Nanobody mutations at a helix-and-strand site on a DUF3067 protein

The site on this DUF3067 domain-containing protein posed a mixed chemical problem: a binder had to cover hydrophobic side chains between a helix and a strand while accommodating the hydroxyls, charges and backbone groups around them. All structures and shifts in binding were computed, and none was checked by experiment.

Target: MTGEDLRQLLLNKWGRSYDVQLRRTQGKIFLQVMWKYLEQASFPLSEAEYKAHLDSIASYLNEFGGVGQVRTYITQTRDRPRLGKAVSIPLDLGERASEWLL

Starting nanobody: EVQLVESGGGVVQPGGSLRLSCAASGSGIRVFIMYWYRQAAGIERELIATITGRLKTTYVDSVKGRFTISRDNSENTMYLQMNSLRAEDTGLYYCAAFIPKDDVFSTYWGQGTLVTVSS

Predicted structure:
Amino acid sequence: MTGEDLRQLLLNKWGRSYDVQLRRTQGKIFLQVMWKYLEQASFPLSEAEYKAHLDSIASYLNEFGGVGQVRTYITQTRDRPRLGKAVSIPLDLGERASEWLL
Amino acid sequence: EVQLVESGGGVVQPGGSLRLSCAASGSGIRVFIMYWYRQAAGIERELIATITGRLKTTYVDSVKGRFTISRDNSENTMYLQMNSLRAEDTGLYYCAAFIPKDDVFSTYWGQGTLVTVSS
Repeated sequence: MTGEDLRQLLLNKWGRSYDVQLRRTQGKIFLQVMWKYLEQASFPLSEAEYKAHLDSIASYLNEFGGVGQVRTYITQTRDRPRLGKAVSIPLDLGERASEWLL
Repeated sequence: EVQLVESGGGVVQPGGSLRLSCAASGSGIRVFIMYWYRQAAGIERELIATITGRLKTTYVDSVKGRFTISRDNSENTMYLQMNSLRAEDTGLYYCAAFIPKDDVFSTYWGQGTLVTVSS
């Protein structure tokens, strides 16, 4: 998976290039699809910075085997990002991935 | 805060070499992946090489065999050895790093260092 593949997954599902965050909460790892998106004027990242950020996220998912989980969750969810409420994708990446987030 | 500082840019002739450096600094940072990007005039910023904390590397085809990314994890510093430089390698070279800080991953950017390849 590349950052462009991830962007296309978001575009295909919701029609917008949503911001994405990788977050640890209470020892668990989540990929959060945020409600802000590249196409809005107030978005804080340039397109180049956004593409690079998605490449970083995709590289993480490739390293720890999270690609299938992300594709499946996004494909199946009936939720969409809304103001103040991200779509939070829980990731099961194995014990080694959670250890080095500390 | 987190800071990335590039150095080593300059003017070289075609066929020449340069070595770029990028130092990541900040209290308690742990750098997961480091990247080199370049931006030629009028073109979007392009990812050219990556290196993970386990020293796994990737390159775009246009630089394979000519550029080598390396990294010193004890100093959170990466390097780009650029050999057999061509005019099309001219551009602003940025380092970037993917860093988990306070349980959130973010991509941090340097200011860029200019490489000019001209006869």

Residues were numbered sequentially along each chain, not by an antibody scheme. Each mutant was compared with the baseline, the best design up to that point.

R30L+F32D+F98I was predicted to bind more weakly. In the baseline, binder Arg30 hydrogen-bonded to the backbone of target Trp100. Binder Phe32 covered target Tyr60, Glu63, Phe64 and Trp100, and binder Phe98 lay against target Leu22, Ser56, Ile57 and Tyr60. The mutant could not be placed reliably, but losing two rings plausibly cost hydrophobic packing.

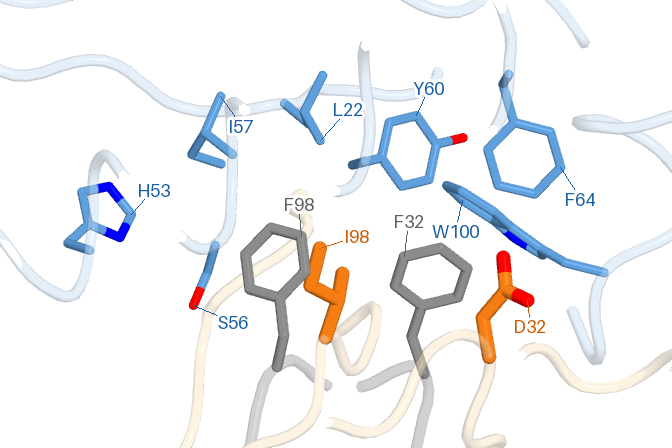
F32D and F98I near target Leu22, Tyr60 and Phe64, with old side chains gray, new ones orange and target residues blue. Throughout, dashed lines are the polar contacts of just the one model drawn; the text goes by what most predictions agree on, which may be fewer bonds.

I33T+T107V left predicted binding about unchanged and was not kept. Binder Ile33 in CDR1 had rested on target Ser59, which threonine only grazed. In CDR3, valine gave up the hydrogen bond from binder Thr107 to target Ser56, suggesting that this bond was dispensable.

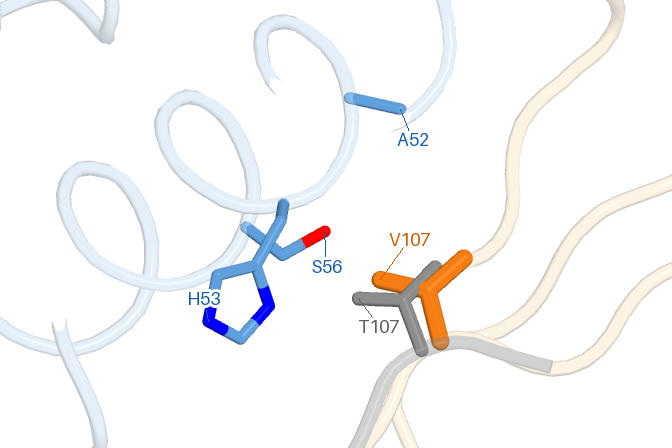
T107V beside target Ala52, His53 and Ser56.

F98V+T107K was predicted to bind far more weakly. No dependable arrangement emerged. Removing the CDR3 ring and putting a long, charged lysine near the target helix could each have contributed.

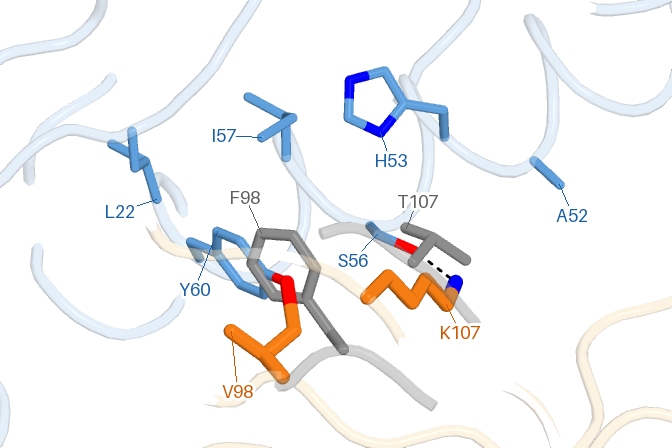
F98V and T107K with target Leu22, Ala52, Ser56 and Tyr60.

Weaker binding was predicted for R30Q+F32T+F98V. Binder Gln30 found the backbone of target Leu102, but binder Thr32 only brushed target Tyr60 and Trp100, and binder Val98 retained only target Tyr60. Packing on target Ser59 also disappeared. The smaller side chains apparently could not fill the space left by the rings.

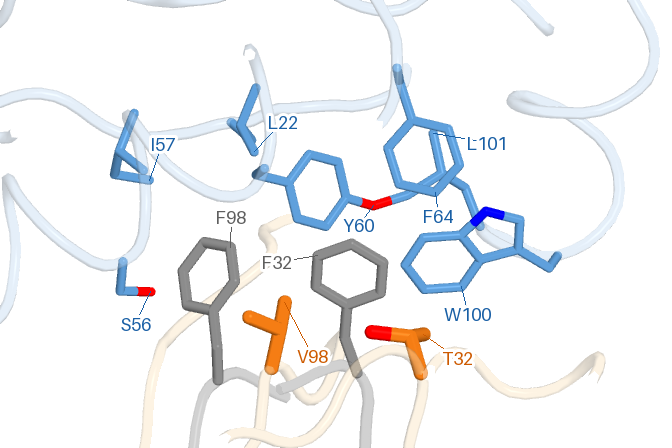
F32T and F98V with target Tyr60, Phe64 and Trp100.

For F98Q+D103Y, predicted binding fell sharply. Binder Asp103 in CDR3 had held target Arg24 through both a backbone hydrogen bond and a salt bridge. The mutant's placement was uncertain, but tyrosine lacked the charge, and polar glutamine seemed a poor match for the largely hydrophobic patch.

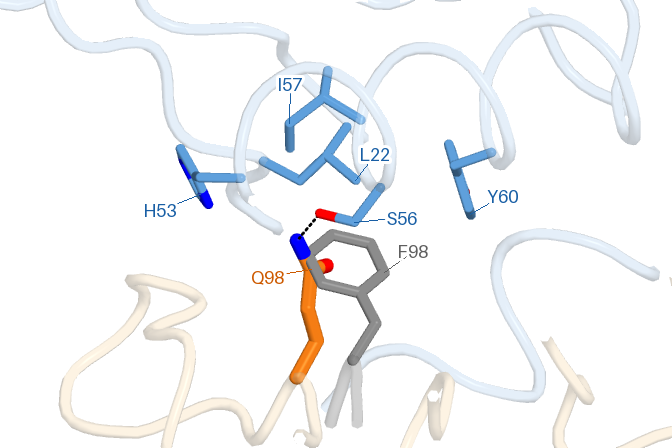
F98Q among target Leu22, Ile57 and Tyr60.

R54L+K56T+T107L was predicted to bind about as tightly as the baseline, which stayed in place. In CDR2, Leu54 removed a positive charge near target Arg96, while binder position 56 made no lasting contact either way. Binder Leu107 traded the bond to target Ser56 for packing on target Ala52, and binder Arg30 lost its hydrogen bond. Gains and losses may have cancelled.

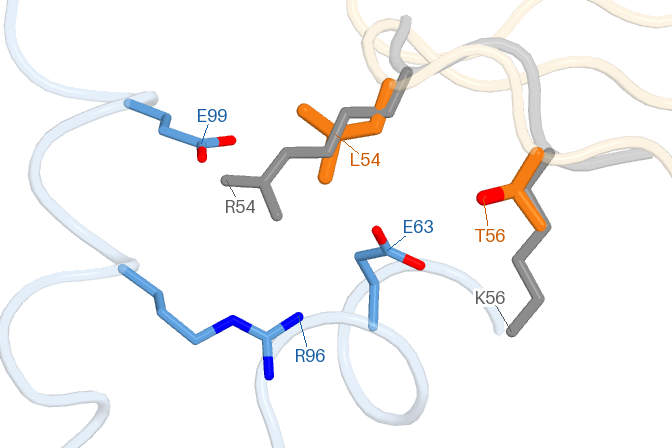
R54L and K56T near target Glu63, Arg96 and Glu99.

F98V+F105L weakened predicted binding. Binder Phe105 in CDR3 had paired with the backbone of target Leu22 and contacted target Leu22, Tyr60, Trp100 and Leu101. Leucine lost the pairing and the Leu101 contact, while binder Val98 scarcely reached target Ser56. A new bond from binder Arg30 to the target backbone evidently did not compensate.

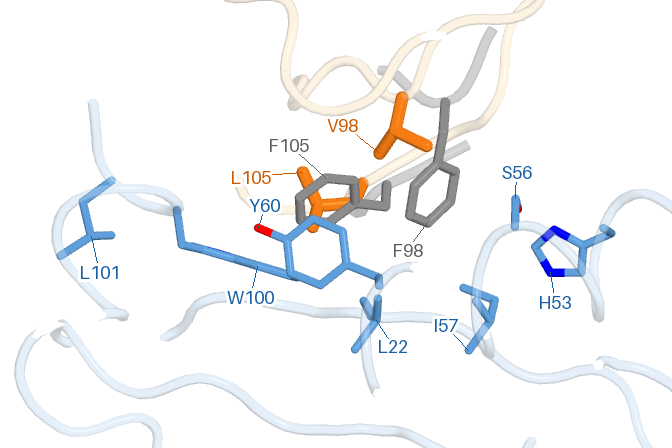
F105L and F98V with target Leu22, Tyr60, Trp100 and Leu101.

K56R+P100L+V104L was predicted to bind more tightly and became the baseline. Binder Arg56 formed a salt bridge with target Glu63 that lysine had not made. In CDR3, Leu104 extended valine's contact with target Arg23 to target Gln21, and binder Leu100 lightly touched target Arg24. Binder Arg54 also no longer sat close to target Arg96. No single mutation could be credited.

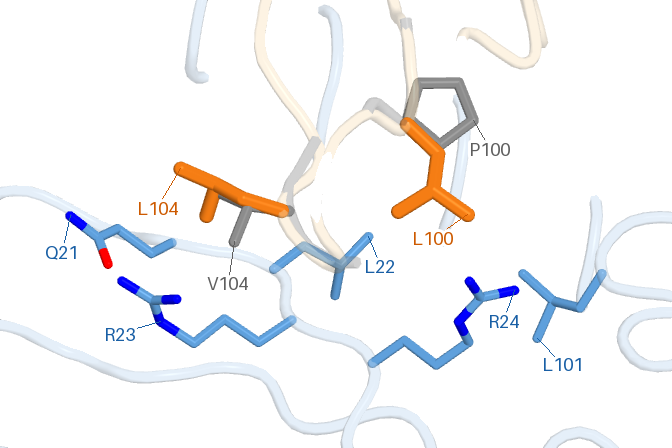
V104L and P100L beside target Gln21, Arg23 and Arg24.

Much weaker binding was predicted for R54H+F98Y+F105H, which gave no trustworthy complex. Binder Arg54 had rested against target Trp100. Both CDR3 replacements remained aromatic but added polar groups where phenylalanines had met target Leu22 and Tyr60, so a ring alone may not have sufficed.

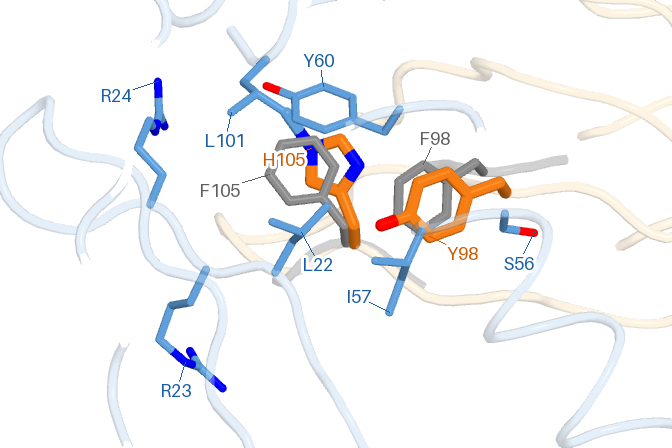
F105H and F98Y with target Leu22, Ile57 and Tyr60.

T107L alone tightened predicted binding and was carried forward. The binder again exchanged its hydrogen bond to target Ser56 for packing on target Ala52, and its Leu100 settled against target Arg24. Leucine's nonpolar reach probably suited the small alanine, a benefit that companion mutations or the different baseline may have masked earlier.

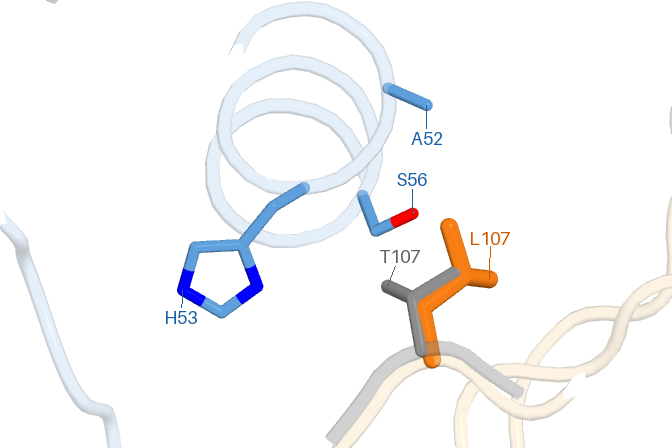
T107L beside target Ala52, His53 and Ser56.

R30G+I33L made little difference to predicted binding and was set aside. Glycine removed the binder's bond to the backbone of target Trp100, while binder Leu33 reached target Tyr60 as well as Ser59. Either both effects were small or they offset each other.

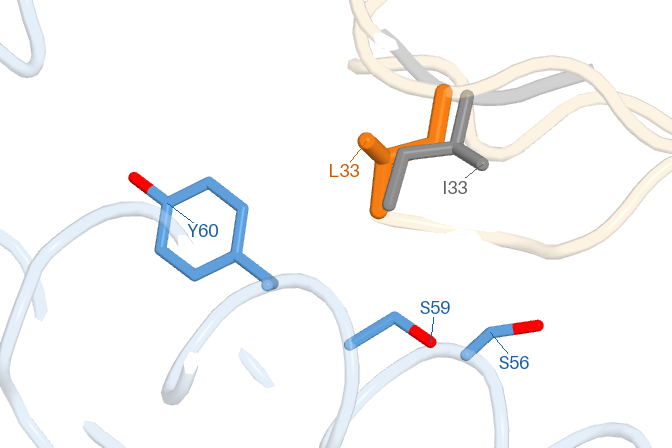
I33L near target Ser56, Ser59 and Tyr60.

I33S+L104D was predicted to bind more tightly, and both mutations entered the baseline. Binder Ser33 hydrogen-bonded to target Ser59, and binder Asp104 formed a salt bridge with target Arg23. Each replaced nonpolar packing with a matched polar partner. Together they apparently outweighed lost contacts with target Glu63 and Arg24, including the salt bridge from binder Arg56.

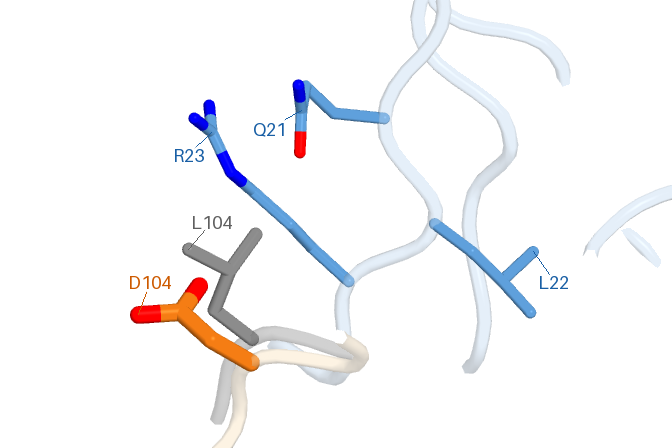
L104D beside target Gln21, Leu22 and Arg23.

The reversion S33I was predicted to bind more weakly, so serine stayed. Isoleucine restored packing on target Ser59 at the expense of the hydrogen bond. This isolated a contribution from binder Ser33, most likely through its hydroxyl.

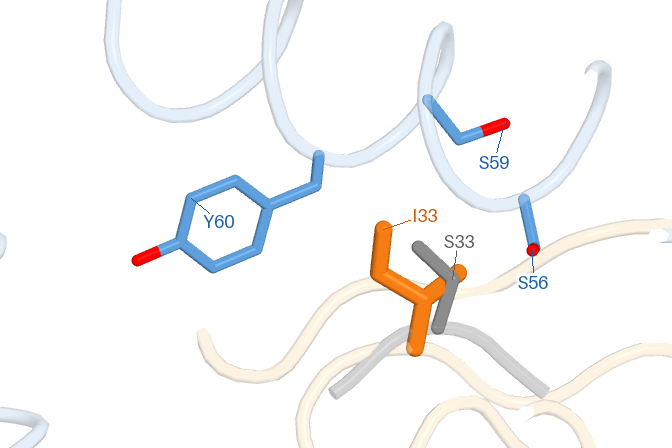
S33I near target Ser56, Ser59 and Tyr60.

With L100T+L107Y, predicted binding was far weaker. Binder Leu100 had contacted target Leu101, and binder Leu107 had covered target Ala52 and Ser56. Threonine may have been too short or tyrosine too bulky, but the modelled complex was too uncertain to tell.

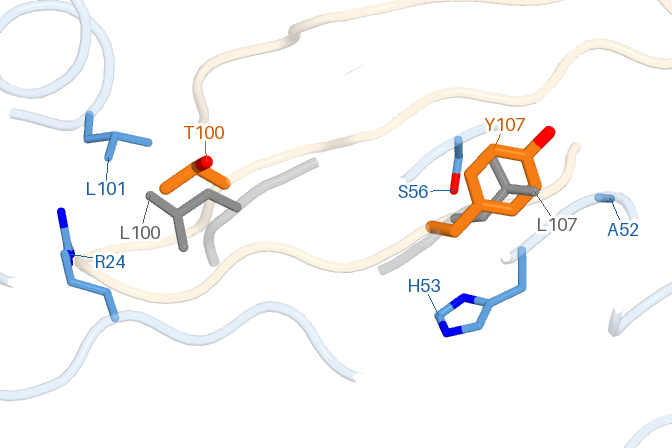
L107Y and L100T, laid onto the baseline's pose, with target Ala52, Ser56 and Leu101.

Y35E+F98G+D103P was predicted to bind far more weakly. The binder shifted, and its Glu35 and Gly98 only skimmed target Ser56, where both rings had packed. Binder Pro103 kept a backbone bond to target Arg24, whose salt bridge passed to binder Asp102, and the bond to target Ser59 broke. Lost aromatic support probably contributed to the shift.

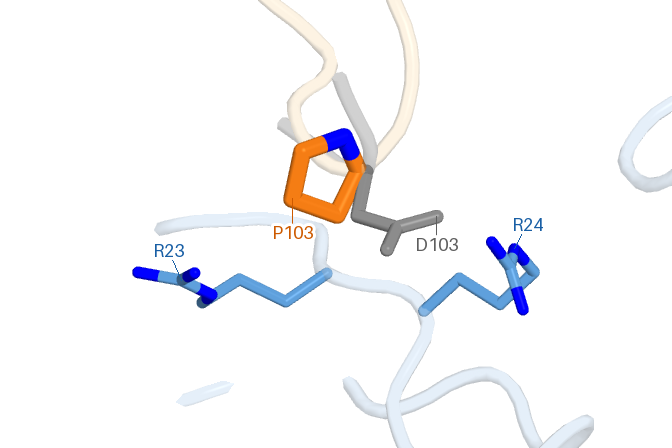
D103P beside target Arg23 and Arg24.

R30I+S33A reduced predicted binding. Neither new residue held a stable contact, so the hydrogen bonds to target Trp100 and Ser59 were lost. Because binder Arg30 had earlier been replaced without net cost, the missing serine hydroxyl was the likelier cause.

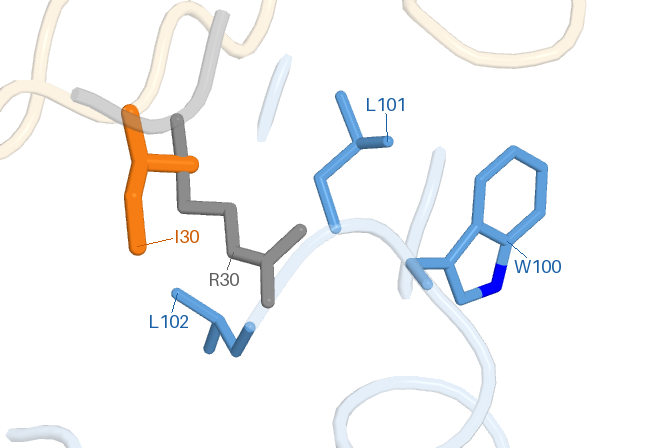
R30I near target Trp100, Leu101 and Leu102.

The best design carried I33S+K56R+P100L+V104D+T107L and was predicted to bind far more tightly than the starting nanobody.

Final nanobody: EVQLVESGGGVVQPGGSLRLSCAASGSGIRVFSMYWYRQAAGIERELIATITGRLRTTYVDSVKGRFTISRDNSENTMYLQMNSLRAEDTGLYYCAAFILKDDDFSLYWGQGTLVTVSS

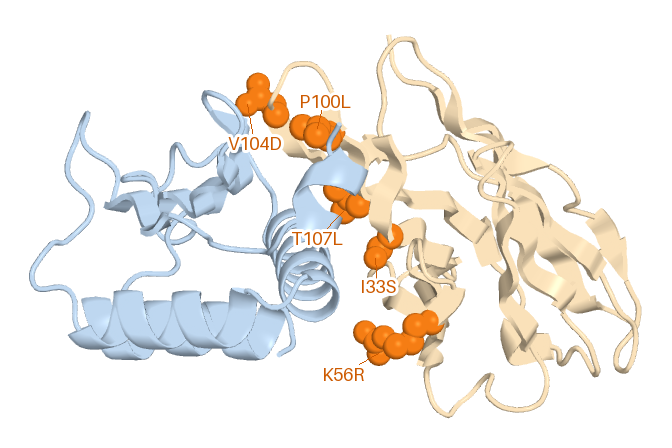
The final complex, with the target pale blue, the binder pale orange and side chains that differ from the start as orange spheres.

Overall, the predictions favored a hydrophobic core bordered by matched polar groups. Binder Phe98 and Phe105 covered target Leu22 and Tyr60, with binder Phe32 alongside on target Tyr60 and Phe64. Every mutant that replaced Phe98 fared worse, although each also carried other mutations. Along the strand, binder Asp103 and Asp104 complemented target Arg24 and Arg23, supported by backbone pairing from binder positions 103 and 105. The preferences isolated by single mutations lay along the helix: serine at binder position 33 to bond with target Ser59, and leucine at binder position 107 to cover target Ala52. The predictions disfavored combinations that shrank the core phenylalanines or made them polar, removed the charge of binder Asp103, or put lysine or tyrosine at binder position 107.